The binder covered a stretch of β-sheet and its bordering loops on an exosome protein from Candidatus Woesearchaeota. That surface mixed aromatic side chains and exposed backbone with many charged groups. The binder was an 88-residue minibinder, altered one swap at a time, and each mutant was compared with the working design, meaning the best one up to that point.

Target sequence: MRDVHSVTIRVFAKPEEDASKILEGLKALIPFDLEEEKVKIEVDRALGFNERVIQVFTVRLKKASHTNAFLKFLKEKLGRKQCELLYAQKESRFDEDEFAFFIRALKPAWIEKRNLVLTDSGNCYHIRLQLAAYPRKKEVAMERVKKLFKFDNSRS

Starting binder: MKKKKFKLPFDAFGLLEEPDGDGQTRIEFISTSKKEKRLDKIEKELIIEALELAGIPEDEDVTITVERVKSKQATVFIVTITAEDDEE

Here is the predicted structure of the unmutated complex.
């Protein structure tokens, strides 16, 4: 039984940033080889202030094996404390219009130290979970979030 | 940090810019939403978010402008906050 239908991961790179390192960080969030699994990294170029070119990298995971692997990896990297925080904040992270759950991982901490740190900053790896709620009701979606991030008393 | 009713949609992401040195703060946000109603909501909330992130009380005398720059798959919101003390 699936908890999510898809995962979308996005990150931007400003012209003065090392886009190569940011892109490697994006790949490192995904616990399998993207080329072997035929998952593309989408690149968009947006214009910011003073026509500065901002790159936006997007990965979309739709296959159940991909989303399951990503979610397992995500939980392991977050650890118990941060998963409990996500669960405590579940109401504020849930979009009722799209039935999506949002997570932001601090970009510098991941790029430099592979430390996955929750942040409210827009300087982040942006993670969107499309929740599998059948029937499509908020309480069903919240049960999916509970299953994903609520730790029991046995961590090991 | 943001625990209040400021419901900046999490599908918006971006990087806060440092001031240009002219007493201005510029903040860039990126949204990939294609819904104009959602983009309008994002714009209204970005002013509040920008003031809070820049540490400026809502009642302070500042000039705030918001620009939208659309690309193929994204809209960049550019919020400029100008302090009146240093700009007159």

Every structure and effect described here came from computational modelling of the interface, and nothing was measured.

## Mutant 1: R38Q

R38Q was predicted to leave binding about the same. R38, in the binder's helix, had formed a salt bridge with the target's D95, which the neutral glutamine only grazed. Elsewhere, binder Q73 gained a hydrogen bond to target E42. The salt bridge may have been worth little, or the new bond may have offset its loss. R38 stayed.

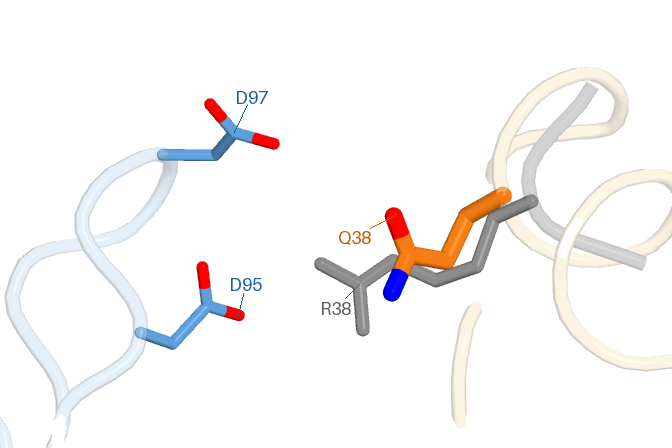
R38Q near target D95 and D97, with the old side chain in gray, the new one in orange and target residues in blue. Each close-up shows one of several predicted models, with close polar atoms joined by dashes; the text follows the consensus of the predictions, so the two can differ.

## Mutant 2: E28V

Swapping E28 for valine was predicted to weaken binding. From the binder's second strand, the glutamate had hydrogen-bonded to the backbone of target F49 and paired with target R52. A valine side chain can do neither, which plausibly explained the loss, although the model could not place the valine reliably. The glutamate was retained.

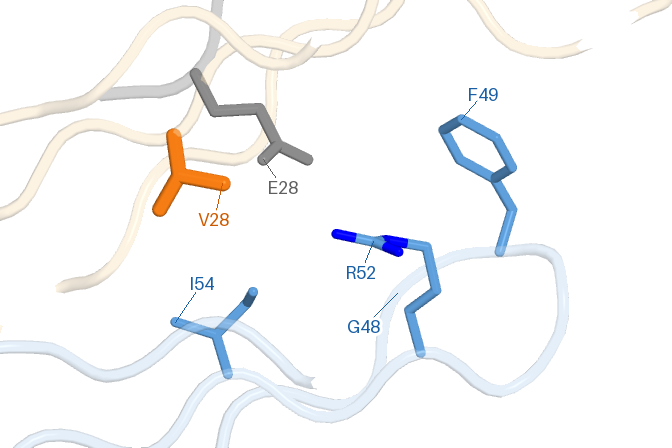
E28V with target G48, F49, R52 and I54.

## Mutant 3: F10Y

F10Y made no real difference to predicted binding. Binder F10 sat in a loop, resting against target R93 and F102 while its backbone hydrogen-bonded to target H126. Tyrosine keeps the ring and adds a hydroxyl, but its position was too uncertain to say what that hydroxyl did. The swap was not adopted.

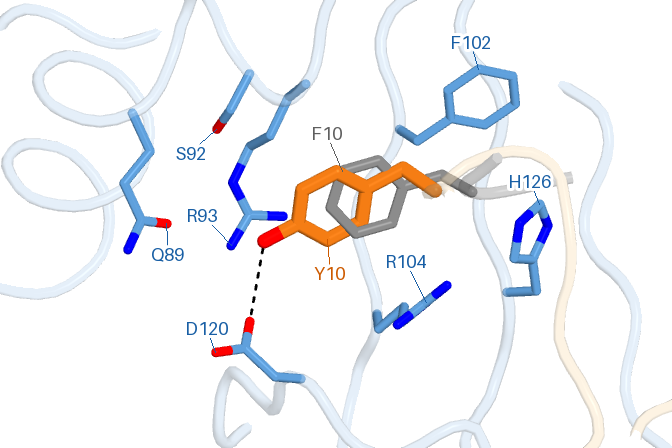
F10Y among target S92, R93, F102, R104 and H126.

## Mutant 4: E17A

With E17A, predicted binding held roughly level. This binder loop glutamate had formed a salt bridge with target K14 but also lay near the like charge of target E16, and alanine made no lasting contact. Removing an attraction and a repulsion together may have evened out. Binder I30 also gained packing on target I54, while binder F10, D11 and S71 lost contacts. E17 remained.

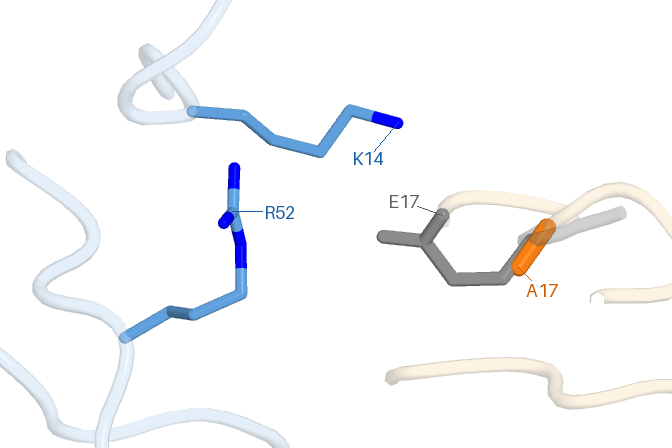
E17A beside target K14 and R52.

## Mutant 5: F10D

Predicted binding was essentially unchanged by F10D. The swap replaced the ring that lay on target R93 and F102 with a small, charged side chain, for which no dependable pose emerged. That so drastic a change was tolerated suggested the ring was not essential. The working design kept F10.

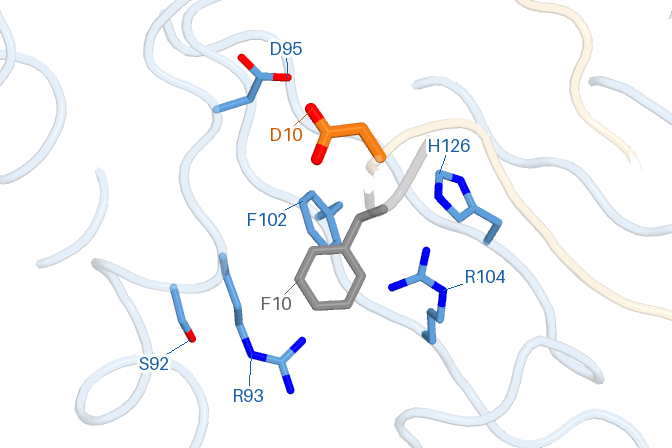
F10D with target S92, R93, D95, F102, R104 and H126.

## Mutant 6: I30H

The I30H swap was expected to weaken binding. I30, on the binder's second strand, had packed against target F12. Histidine is more polar and less suited to a β-strand, so it may have fitted this greasy spot poorly, but its modelled placement was too doubtful to confirm that. Isoleucine stayed.

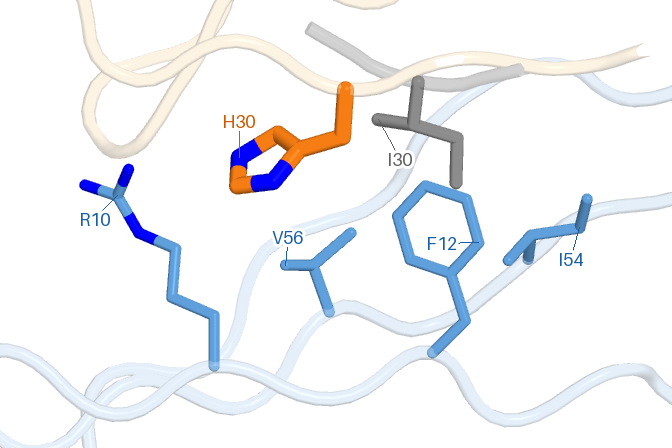
I30H near target R10, F12, I54 and V56.

## Mutant 7: T32F

T32F was predicted to strengthen binding. The threonine, in a binder loop, had hydrogen-bonded to target R10 and packed against it. Phenylalanine gave up the hydrogen bond, kept the packing and reached target V56, while binder F13 picked up target C124. An aromatic ring can lie along an arginine and cover neighbouring nonpolar surface, which probably outweighed the lost bond. This mutant became the working design.

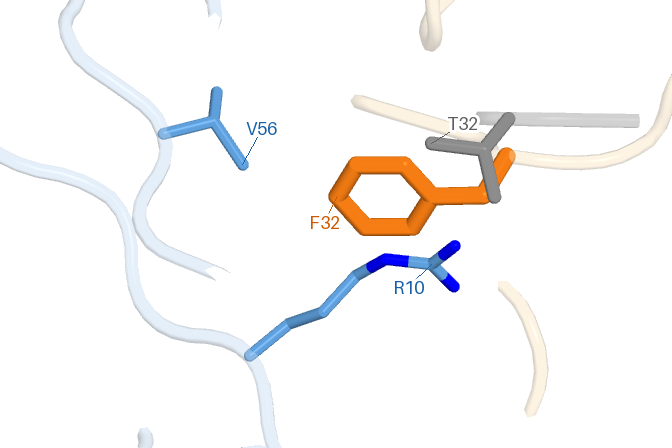
T32F against target R10 and V56.

## Mutant 8: F10P

Proline in place of F10 left predicted binding about where it was. Like the phenylalanine, it packed on target F102 and kept the backbone hydrogen bond to target H126, although binder F13 lost its contact with target C124. A much smaller side chain evidently could supply the same local contacts. The swap was set aside.

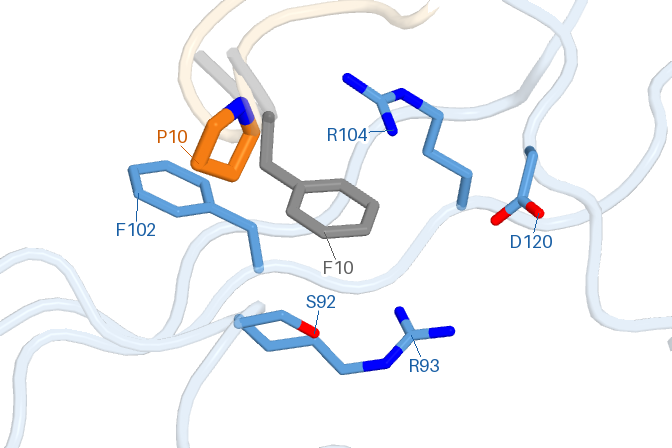
F10P with target S92, R93, F102, R104 and D120.

## Mutant 9: K35H

K35H had no appreciable effect on predicted binding. The lysine, in a binder loop, had only brushed target E98, and histidine found no stable partner. With so little contact at stake in this model, the flat result was understandable. K35 was left in place.

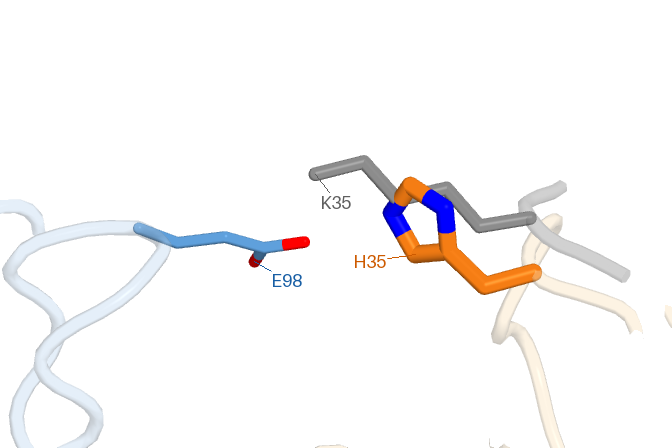
K35H near target E98.

## Mutant 10: I78L

Changing I78 to leucine was predicted to strengthen binding. Both side chains packed on target G48 and F49 from the binder's fourth strand. Binder E28 gained packing on F49, but the binder also lost the contacts of F13 with target C124 and I30 with target F12, along with the backbone bond between its G14 and target G122. Leucine's different branching may have seated the binder better around F49, though these mixed changes did not clearly explain the gain. I78L joined T32F in the working design.

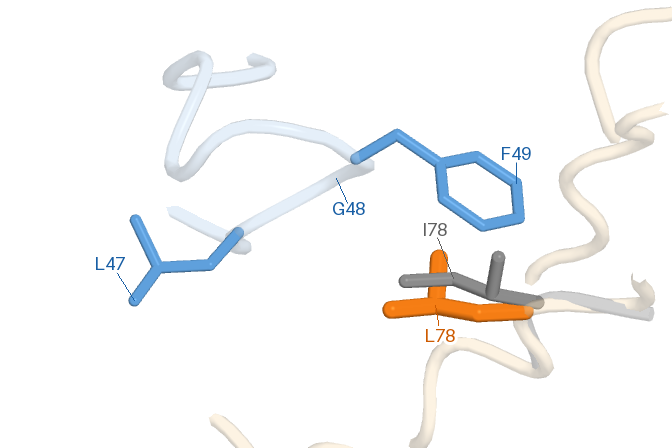
I78L beside target L47, G48 and F49.

## Mutant 11: F10N

F10N was predicted to strengthen binding. In the working design, F10 had packed on target D95 and F102. Asparagine packed on target R93 and F102, preserved the backbone bond to target H126 and added a hydrogen bond to the backbone of target S92. Nearby, binder A12 gained a backbone bond to H126, and binder F13 gained one to target R104 plus packing on target V56, which binder F32 no longer reached.

Since tyrosine, aspartate and proline had all been neutral in earlier designs, simply shrinking the side chain or making it polar seemed insufficient. The amide's specific bond, and the way the loop settled around it, were the likelier causes. F10N was carried forward.

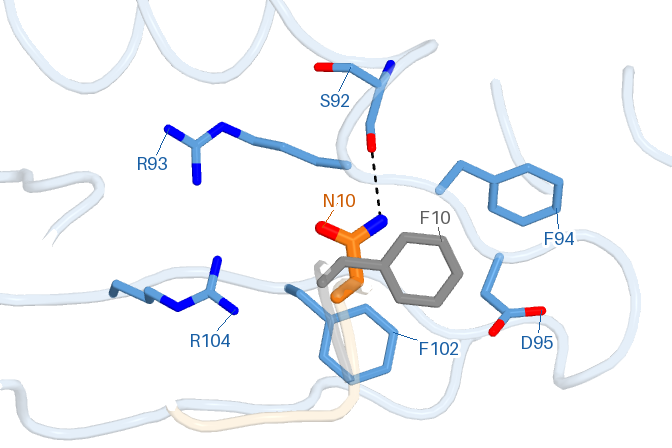
F10N among target S92, R93, F94, D95, F102 and R104.

## Mutant 12: A12V

A12V was predicted to weaken binding. The backbone of this binder loop alanine had hydrogen-bonded to target R104 and H126, and valine kept only the bond to R104. Binder F13 lost its hold on target V56 and R104, and binder N10 came off target R93. The branched side chain probably crowded the loop, and new packing by binder L15 did not make up for it. A12 stayed.

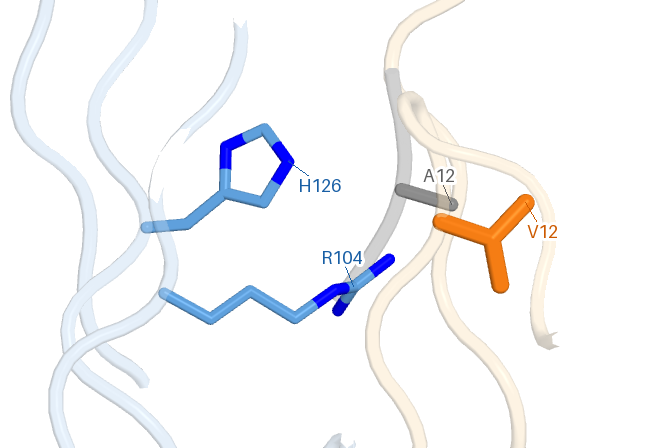
A12V with target R104 and H126.

## Mutant 13: D11E

Lengthening D11 to glutamate weakened binding in the prediction. Both residues packed on target F102 from the same binder loop, but glutamate brought its negative charge close to target D95 and E98. Binder A12 lost its bond to target H126, and binder F13 its contacts with target V56 and R104. Charge repulsion and a displaced loop may both have contributed, despite new contacts at binder G14, L15 and L16. The swap was dropped.

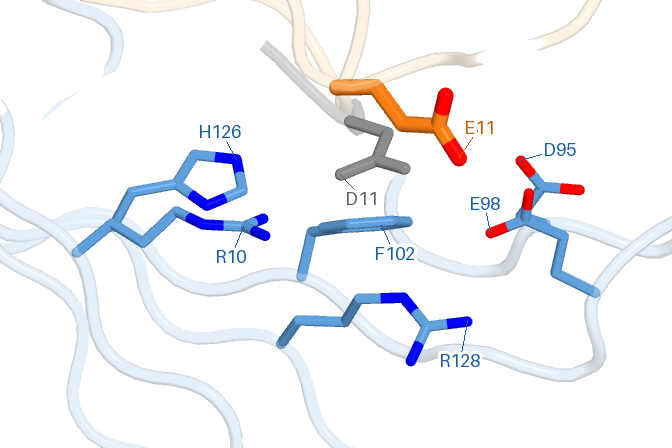
D11E near target D95, E98, F102 and H126.

## Mutant 14: F13V

Weaker binding was predicted for F13V. On the binder's first strand, F13 had packed against target R10, V11, F12, V56 and H126, with a backbone bond to target R104. Valine reached only F12 and H126. Binder A12 also lost its bond to H126, and binder L16 its packing on F12. The site appeared to need a large side chain to span it, and F13 was kept.

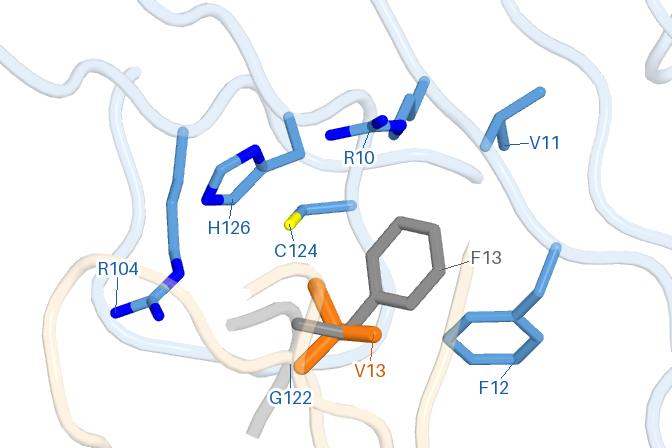
F13V with target R10, V11, F12, R104 and H126.

## Mutant 15: V69R

V69R was predicted to weaken binding sharply. The valine, on the binder's third strand, had made only marginal contact with target L47. Arginine packed on L47, hydrogen-bonded to the backbone of target G48 and formed a salt bridge with target E51. Elsewhere, the bonds from binder A12 to target H126 and from binder Q73 to target R10 disappeared. Accommodating the long side chain may have shifted the binder, but the contacts did not account for so large a drop. V69 remained.

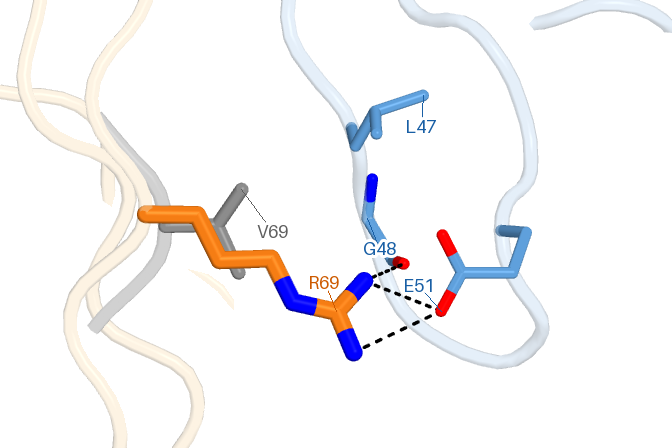
V69R beside target L47, G48 and E51.

## Mutant 16: E17Q

The E17Q swap was expected to weaken binding. Glutamine lost the salt bridge to target K14 and made no consistent contact of its own. Binder A12's bond to target H126 also went, as did binder F13's contacts with target V56 and R104. Alanine had removed the same bridge harmlessly in an earlier design, so the charge alone was an incomplete explanation. It may have mattered more now that the clash with target E16 was absent and the loop sat differently. E17 was retained.

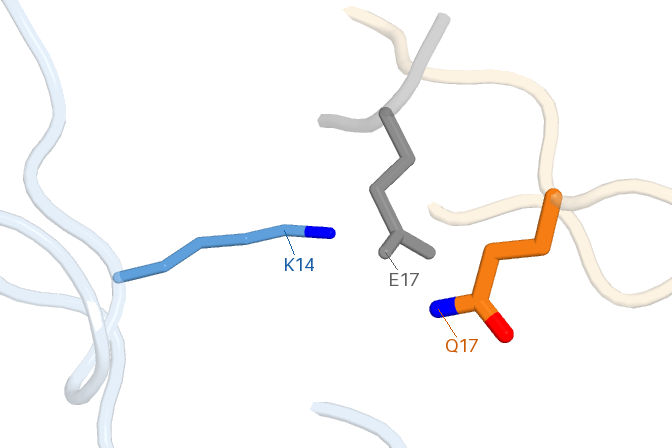
E17Q near target K14, with the old binder laid onto the new pose.

## Mutant 17: D11H

Histidine at D11 was predicted to weaken binding. It kept the aspartate's packing on target F102, added packing on target D95 and E98, and hydrogen-bonded to D95. However, binder K35 lost the salt bridge it had by then formed with E98, binder R38 switched from D95 to E98, and binder N10 left target R93. With glutamate also unfavorable, the shared problem was more likely size than charge. D11 stayed.

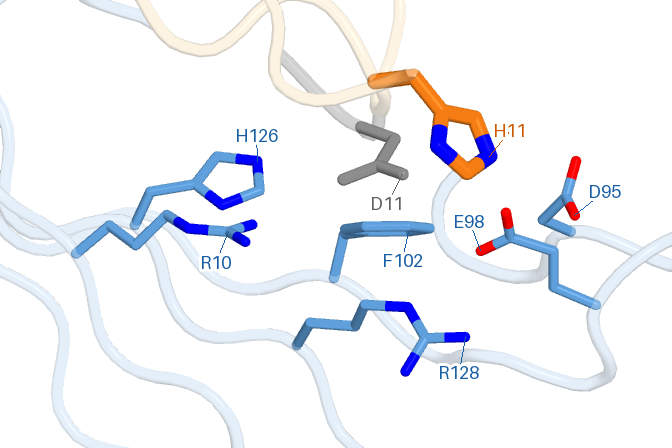
D11H near target D95, E98, F102 and H126.

## Mutant 18: A12D

For A12D, the prediction was weaker binding. Where alanine's backbone had bonded to target R104 and H126, aspartate hardly met either. Binder F13 lost its contacts with target V56 and R104, and binder D11 moved near the like charge of target D95. As with valine, a larger side chain seemed to unseat the loop, even with an arginine nearby to attract it. The working design kept A12.

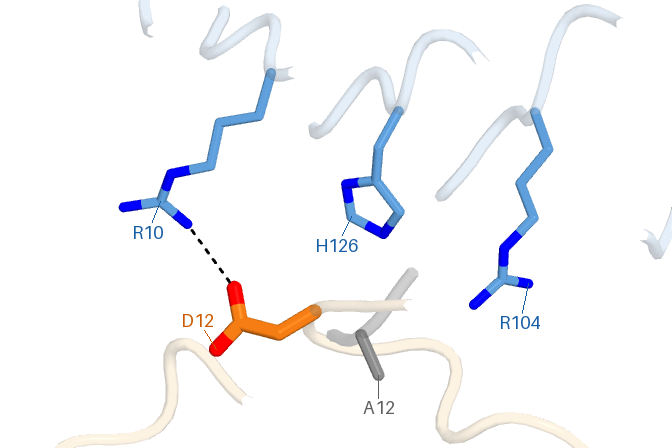
A12D with target R10, R104 and H126.

## The resulting design

The best design overall was mutant 11, carrying T32F, I78L and F10N. It was predicted to bind far more strongly than the starting binder, and its interface was modelled with confidence.

Final binder: MKKKKFKLPNDAFGLLEEPDGDGQTRIEFISFSKKEKRLDKIEKELIIEALELAGIPEDEDVTITVERVKSKQATVFLVTITAEDDEE

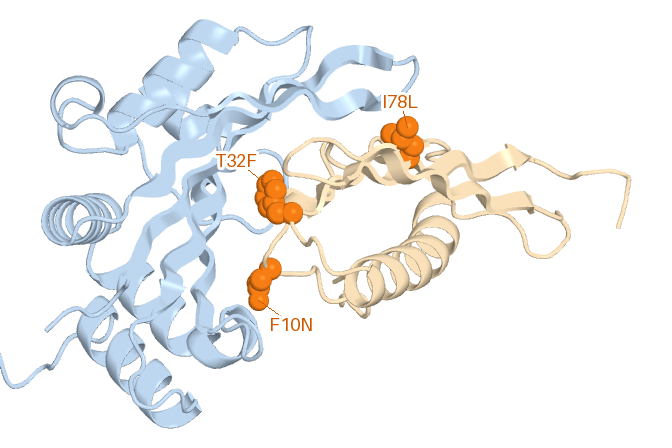
The final complex, with the target in pale blue, the binder in pale orange and the side chains that differ from the start as orange spheres.

## What the predictions favored

The interface centred on binder residues 10 to 13, whose backbone bonded to target R104 and H126. The predictions favored asparagine at 10 to reach the backbone of target S92, compact aspartate at 11, small alanine at 12, and phenylalanine at 13 to span target R10, F12 and V56. An aromatic ring at binder position 32 added cover over R10.

Around target G48 and F49, the models preferred leucine at binder position 78 and a glutamate at 28 able to bond to the target's backbone. Isoleucine fared better than histidine at 30, and glutamate better than glutamine at 17, facing target K14. Binder K35 and R38 ended up paired with the target's acidic loop, though each had tolerated an earlier swap.

The changes to avoid, by these predictions, were larger side chains at binder positions 11 and 12, a smaller one at 13, valine at 28 and especially arginine at 69. New local contacts were generally a poor trade when the loop's existing hold on the target loosened.